# Nanobody design against a Marinomonas DUF2384 domain-containing protein

The site on this Marinomonas DUF2384 domain-containing protein posed a problem of mixed chemistry: its largely helical surface set hydrophobic side chains beside polar and charged ones. A binder had to shield the first kind from water without leaving the second buried and unpaired. All structures here were computed, and effects on binding were inferred from those models rather than measured.

Target sequence: MNDKSTKENASNLPADKIIATVVLWLDEQCPHERWDLSDEQMCVLLGGITVSTWNQWKETARINDSLQVDQETIDTLAMLVSIYKMIHLSSPTGFKYDFFKKPIDHPTFNGKSAREFMLENPSLDDFPLCQDSCRLICYYK

Starting nanobody: QVQLQESGGGLVQAGGSLRLSCAASGSISDINFDTWYRQAPGKQREWVATMLDEVFENYASSVEGRFTLSRDNAKNTVYLQMNSLKPEDTAVYYCNLRSGGIDYWGQGTQVTVSS

Predicted starting complex, target first:
Amino acid sequence: MNDKSTKENASNLPADKIIATVVLWLDEQCPHERWDLSDEQMCVLLGGITVSTWNQWKETARINDSLQVDQETIDTLAMLVSIYKMIHLSSPTGFKYDFFKKPIDHPTFNGKSAREFMLENPSLDDFPLCQDSCRLICYYK
Amino acid sequence: QVQLQESGGGLVQAGGSLRLSCAASGSISDINFDTWYRQAPGKQREWVATMLDEVFENYASSVEGRFTLSRDNAKNTVYLQMNSLKPEDTAVYYCNLRSGGIDYWGQGTQVTVSS
Repeated sequence: MNDKSTKENASNLPADKIIATVVLWLDEQCPHERWDLSDEQMCVLLGGITVSTWNQWKETARINDSLQVDQETIDTLAMLVSIYKMIHLSSPTGFKYDFFKKPIDHPTFNGKSAREFMLENPSLDDFPLCQDSCRLICYYK
Repeated sequence: QVQLQESGGGLVQAGGSLRLSCAASGSISDINFDTWYRQAPGKQREWVATMLDEVFENYASSVEGRFTLSRDNAKNTVYLQMNSLKPEDTAVYYCNLRSGGIDYWGQGTQVTVSS
């Protein structure tokens, strides 16, 4: 289908609803028993946004069930989802949150967990390294 | 650059099932939104379902519980499993792939549900 007008109309609304869901889902991962991330640490992972911006995103997502953000933010949110997916595949049943926080025996992590690596290397350039390393661990185990 | 091809449409009796496929050729990014739309004759195109990387899925209320998205990453193919089909599901179904912020569209596949 080569209709450019249809393409533009179709691209915004369904993604905005998923992005709102992702933001609220990330907030649910923050408790100590899960990913153990403060609001400040989540903001570091989200590209260095302010806590005020993070709170505004959560509020907008709750009220509107939709959230519009720029493409760089979409990419960051989706990368965090992809890392969650890879960790889930790598985790024994019932221990998916522990795996995010456990030291990883791999040169990329140098004894750090995925959590520690991402907080120390909070960029879209480094997150794929985390994702790729977790994939390799899952694949060969 | 990316070309999408839908398949799997056809004629089915009410209560039946169909599985639509949307195969992508070419290079896509690691971050993908997969969306299905449908358009019945004389109606506006309506959103059916969207998936982000097989983790988050949203469905239109008219199809929730009956339709399921899935993806086979080895084949770069998205599926829409349609169960308990009704005559009102009759439409041309279009897949949309948003990859790296760029939207790609298929040509559509006809689904016809007879009563």

Residues are numbered sequentially along each chain, not by an antibody scheme. At the start, the binder's CDR2 spanned the target from I18 to K85, with CDR1 alongside it and framework W47 against target P14. Each variant made one change to the template, meaning the best design up to that point.

Variant 1. D53S, in CDR2, gave a better predicted binder and became the template. The aspartate had only grazed target S82 and K85, and the serine only grazed K85. These faint contacts did not explain the gain, though a small neutral side chain may have been cheaper to withdraw from water than a carboxylate.

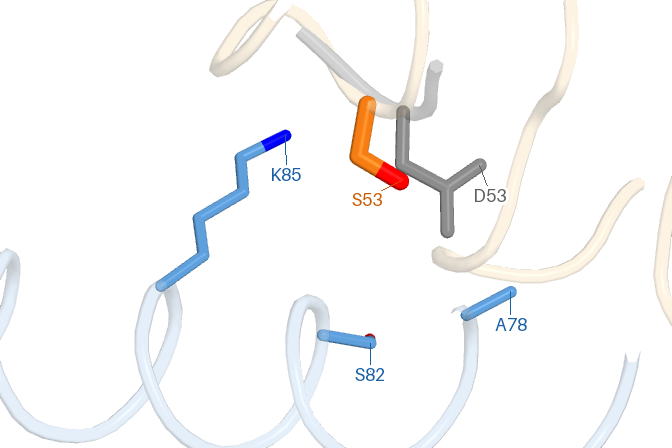
D53S near target A78, S82 and K85, with the old side chain gray, the new one orange and the target's residues blue. In every panel, a dashed line is a polar contact in that particular model; the text goes by what most predictions agree on, which may be fewer bonds.

Variant 2. L52T, also in CDR2, was predicted to bind far worse and was dropped. The leucine had rested against target I18, A78 and V81, whereas the threonine variant could not be placed reliably on the target. A shorter, partly polar side chain probably left this hydrophobic patch poorly covered.

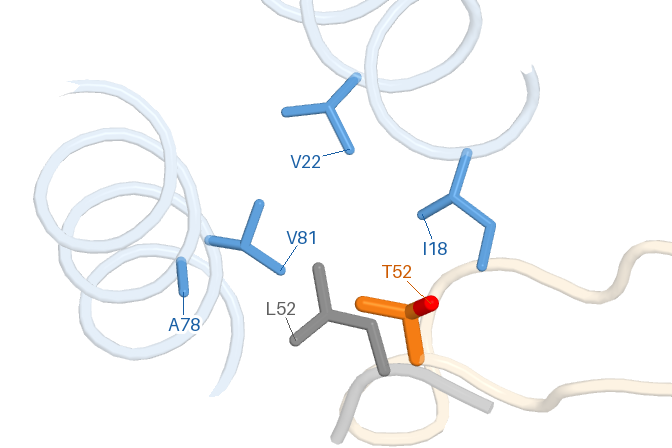
L52T with target I18, V22, A78 and V81.

Variant 3. N58F, at the end of CDR2, was computed to be favorable and joined the template. The asparagine had met target I18, and the ring reached T21 as well, plausibly offering both a better nonpolar partner. The binder also shifted: its N32 and S53 gained contact with target A78 and S82 respectively, while its I31 left A78 and its L52 left I18.

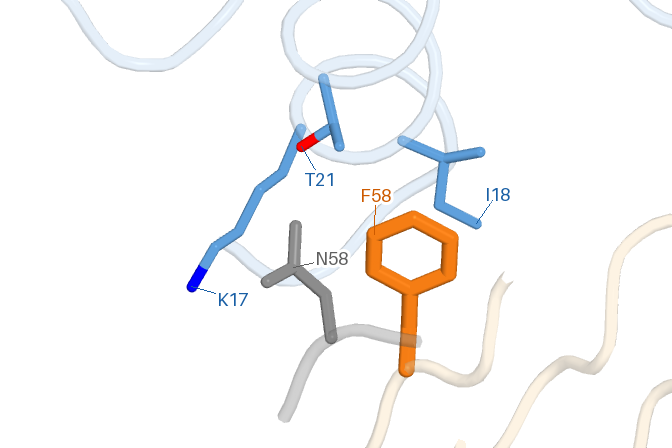
N58F beside target K17, I18 and T21.

Variant 4. F56Y, in CDR2, made a much poorer predicted binder and was discarded. The phenylalanine had nestled among target T21, V22, W25 and V81, but with tyrosine no dependable binding arrangement emerged. The only addition was a hydroxyl, which may have found neither room nor a hydrogen-bond partner in these mostly nonpolar surroundings.

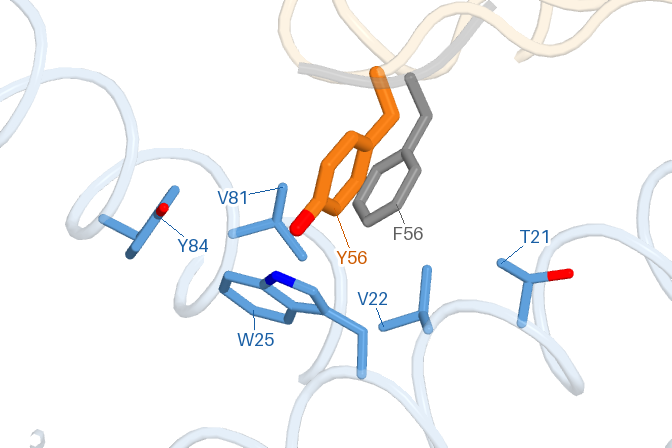
F56Y among target T21, V22, W25, V81 and Y84.

Variant 5. N32K, in CDR1, was predicted to bind worse, so the asparagine stayed. Lysine retained the contact with target A78 and added M79. Neither could pair with its charge, which may have outweighed the extra contact.

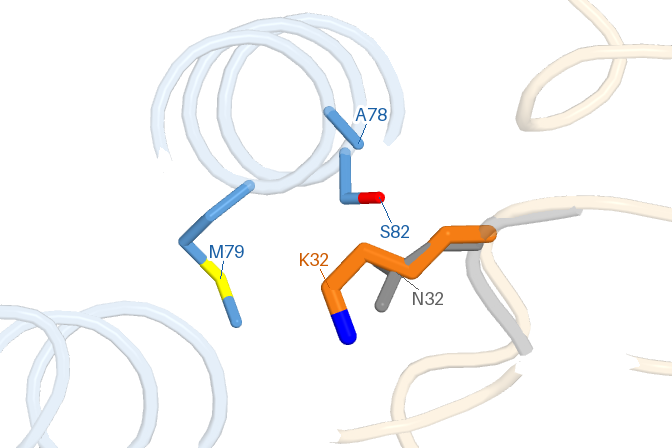
N32K near target A78, M79 and S82.

Variant 6. R98N, in CDR3, was computed to be strongly unfavorable and was not kept. The arginine had formed a salt bridge with target D75, while the shorter, neutral asparagine made no lasting contact. Binder D30 and I31 found new contacts, but binder N32 and S53 lost theirs with target A78 and S82. Losing the charge pair probably contributed to the decline.

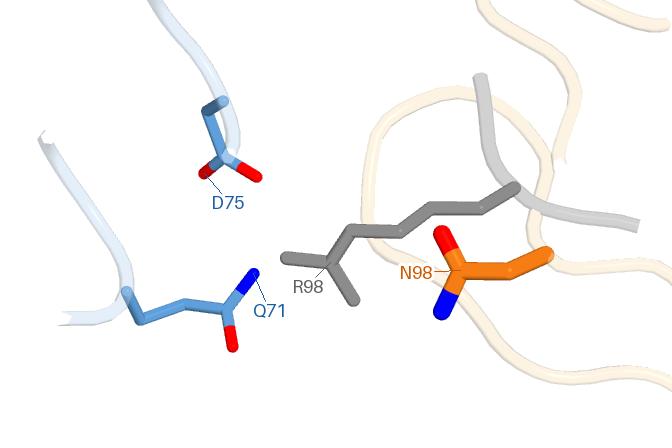
R98N with target Q71 and D75.

Variant 7. F58K yielded a poorer predicted binder, and the template kept its ring. In a shifted pose, lysine lay against target K17 and I18, hydrogen-bonded to T21 and formed a salt bridge with D65. Meanwhile, binder N32 and F33 came away from target A78, and binder I31 moved onto it. The new polar bonds apparently did not make up for the aromatic packing and the arrangement that went with it.

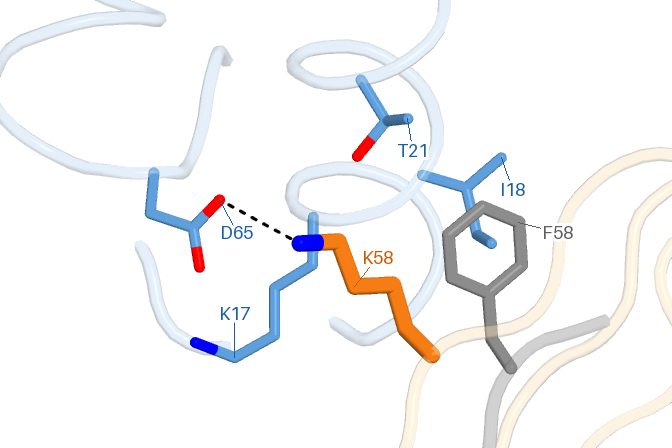
F58K with target K17, I18, T21 and D65.

Variant 8. T50A, in CDR2, was computed to be unfavorable and was set aside. Threonine had pressed against target I18, whereas alanine only brushed P14 and I18, and the binder shifted much as in the previous variant. The threonine's extra volume probably helped to enclose target I18.

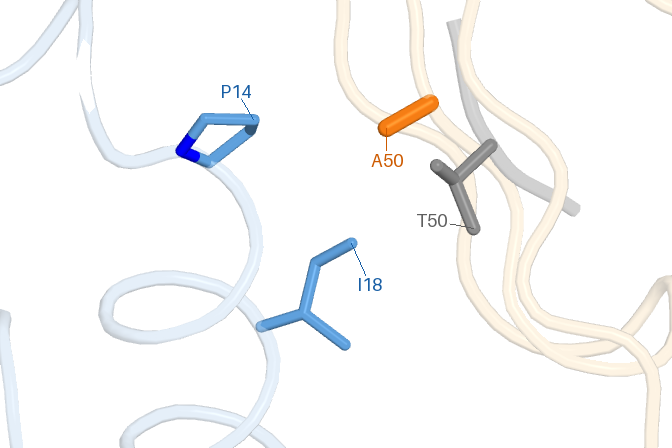
T50A next to target P14 and I18.

Variant 9. L52F was predicted to bind better and was carried into the template. The leucine by then touched target A78 and V81; phenylalanine reached I18, I19, V22, L77 and A78, bridging both helical segments of the site. As the pose adjusted, binder N32 gained a hydrogen bond to target Q71 and contact with I74, and binder F33 traded target A78 for I18. Together with the threonine result, this suggested a hydrophobic space that leucine had only partly filled.

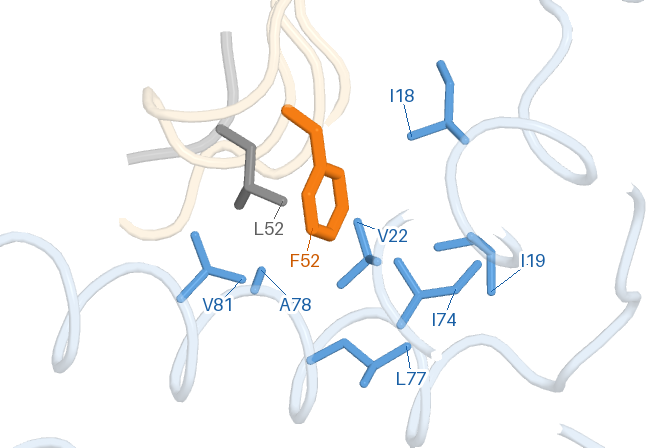
L52F among target I18, I19, V22, I74, L77, A78 and V81.

Variant 10. N32Y produced a poorer predicted binder and was rejected. The asparagine had hydrogen-bonded to target Q71 and rested against I74 and A78, but tyrosine kept only A78. Since lysine had also been unfavorable, this position seemed to suit a compact polar side chain.

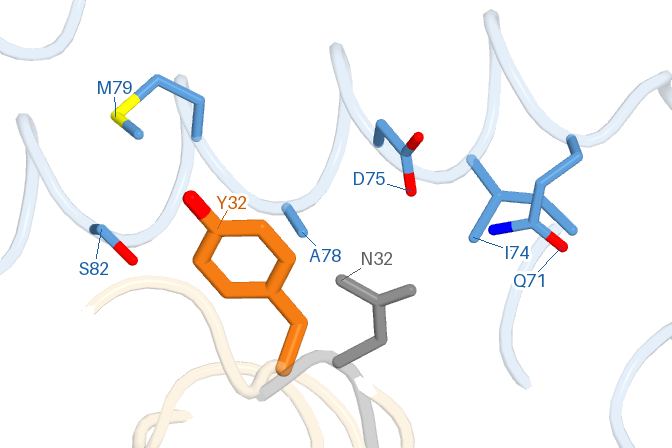
N32Y with target Q71, I74, D75, A78, M79 and S82.

Variant 11. I102T, in CDR3, left predicted binding about the same and was not adopted. Neither side chain made steady contact with the target, consistent with a position outside the interface. A new contact between binder Y37 and target S11 brought no evident benefit.

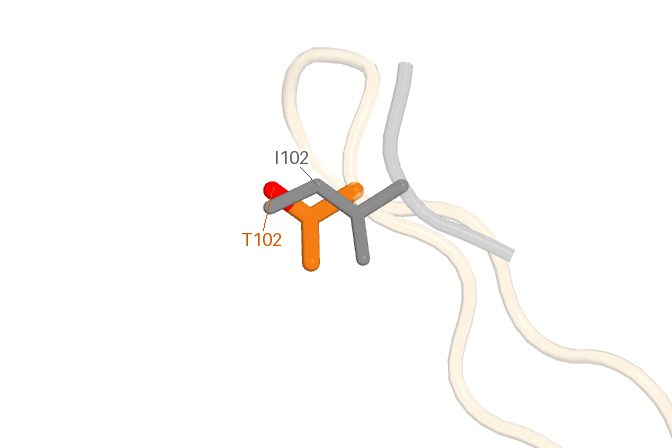
I102T, with no target residue close enough to be drawn.

Variant 12. F56L was predicted to bind worse, and the phenylalanine remained. The ring had covered target V22, W25 and V81, while leucine reached only V81. The binder moved, gaining some contacts but loosening its W47 from target N12 and L13 and its E54 from target K85. Taken with the tyrosine result, this pointed to a need for a full-sized ring without a polar tip.

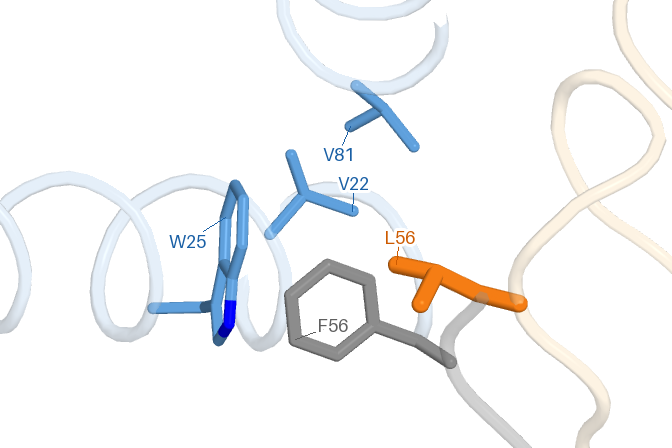
F56L against target V22, W25 and V81.

Variant 13. F58I was computed to be unfavorable and went no further. Isoleucine kept target I18 but touched P14 in place of T21. In the altered pose, binder T50 lost target I18 and binder W47 lost target N12 and L13, although other contacts formed. Hydrophobicity alone seemed insufficient without the ring's reach and flat face.

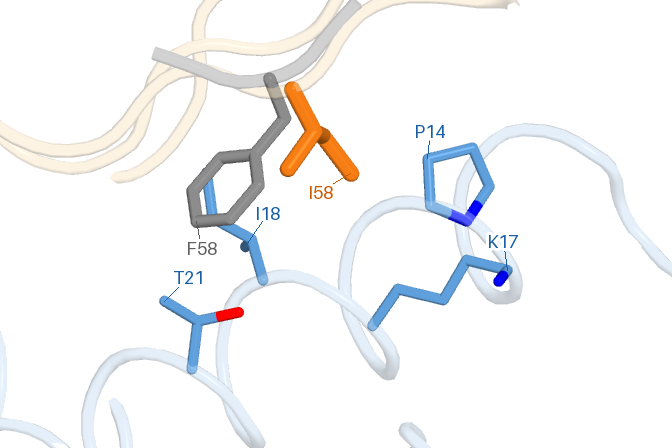
F58I near target P14, K17, I18 and T21.

Variant 14. E54G, in CDR2, was computed to be roughly neutral, and the template was unchanged. Glutamate had lain against target K85 and formed a salt bridge with it; glycine made a backbone hydrogen bond to the same lysine. Either that bond compensated, or the salt bridge had been worth little, as is common for charge pairs exposed to water.

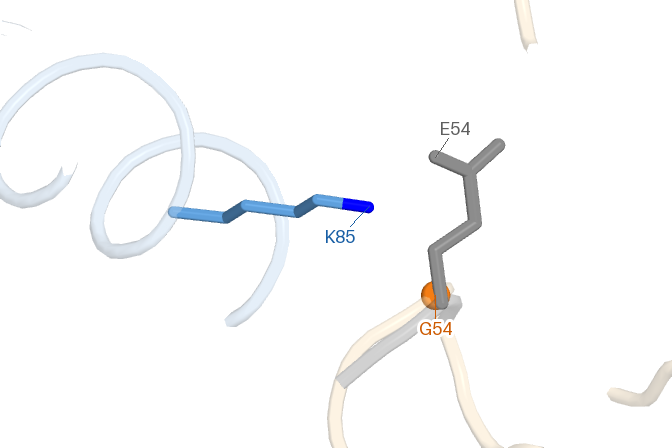
E54G beside target K85.

Variant 15. R98G gave a poorer predicted binder and was left out. In this template the arginine no longer paired with target D75 and merely skimmed L13, so direct contact did not explain the loss. With glycine, which had no stable contact, binder N32 exchanged target Q71 and I74 for a hydrogen bond to D75, and binder W47 lost target N12. As both replacements at 98 disturbed other contacts, the arginine may have helped to hold the binder's loops in place.

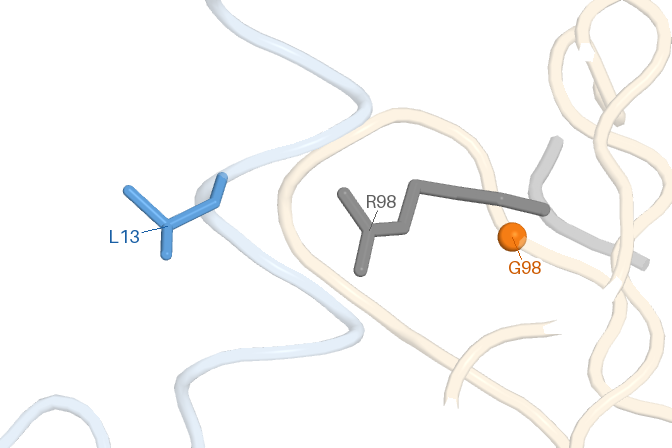
R98G near target L13.

Variant 16. T35R, at the end of CDR1, was predicted to bind worse and was not retained. Threonine had lightly touched target L13, and arginine lightly touched A15. The contacts offered little explanation, although a long, charged side chain may have been awkward beside these nonpolar residues.

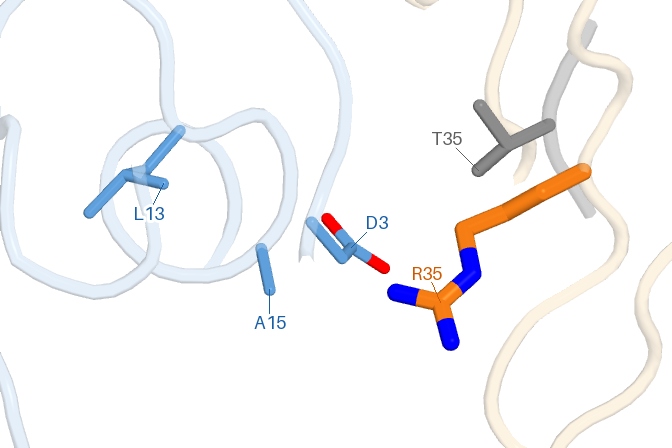
T35R with target D3, L13 and A15.

Variant 17. G100D, in CDR3, was computed to be unfavorable, so the glycine stayed. It had sat at the fringe of target Q71 and D75, and the aspartate brought its negative charge close to that of D75. Repulsion was the likely cause, perhaps along with reduced loop flexibility.

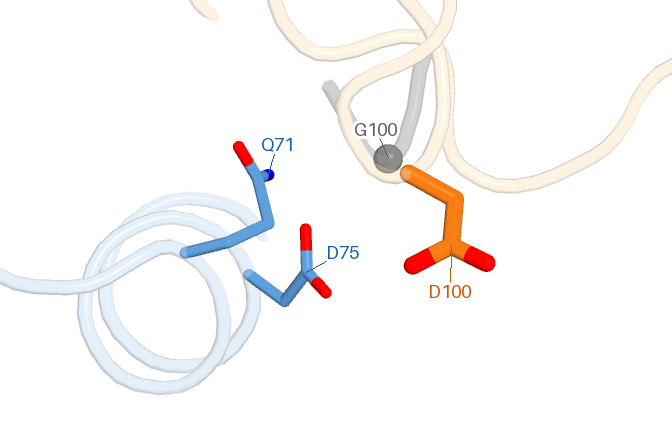
G100D next to target Q71 and D75.

Variant 18. F58V was predicted to bind far worse and was discarded. Valine held target I18 but no longer reached T21. The pose shifted, breaking the hydrogen bond from binder S53 to the backbone of target A78 and the contact of binder W47 with target N12. The larger penalty than with isoleucine was consistent with a still smaller substitute for the ring.

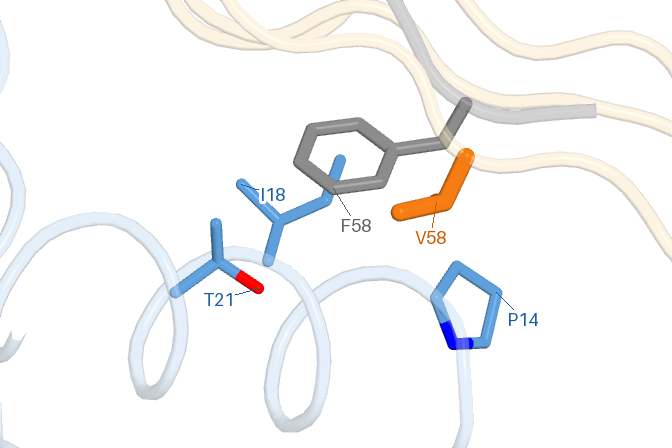
F58V with target P14, I18 and T21.

The best design overall was variant 9, which combined D53S, N58F and L52F. It was a far better predicted binder than the starting nanobody, and its interface was modelled with confidence.

Final nanobody: QVQLQESGGGLVQAGGSLRLSCAASGSISDINFDTWYRQAPGKQREWVATMFSEVFEFYASSVEGRFTLSRDNAKNTVYLQMNSLKPEDTAVYYCNLRSGGIDYWGQGTQVTVSS

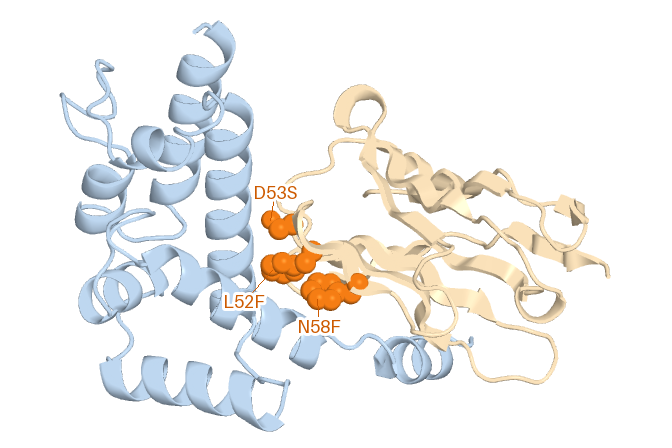
The whole final complex, with the target pale blue, the binder pale orange and the side chains that differ from the start as orange spheres.

For this target, the predictions favored an interface built on phenylalanines in and beside CDR2. Binder F52 filled the space lined by target I18, I19, V22, L77 and A78; binder F56 covered target V22, W25 and V81; and binder F58 lay across target I18 and T21. Binder T50 helped to enclose target I18, while binder F33, W47 and V55 extended the nonpolar contact but were never varied.

Around that core, the predictions favored compact polar residues, with binder N32 bonding to target Q71 and binder S53 to the backbone of target A78. Binder R98 was worth keeping even without its salt bridge, whereas binder positions 54 and 102 tolerated the changes tried. The changes to avoid were smaller or more polar replacements for the rings, a shorter side chain at 50 or 98, bulky residues at 32 or 35, and negative charge near target D75.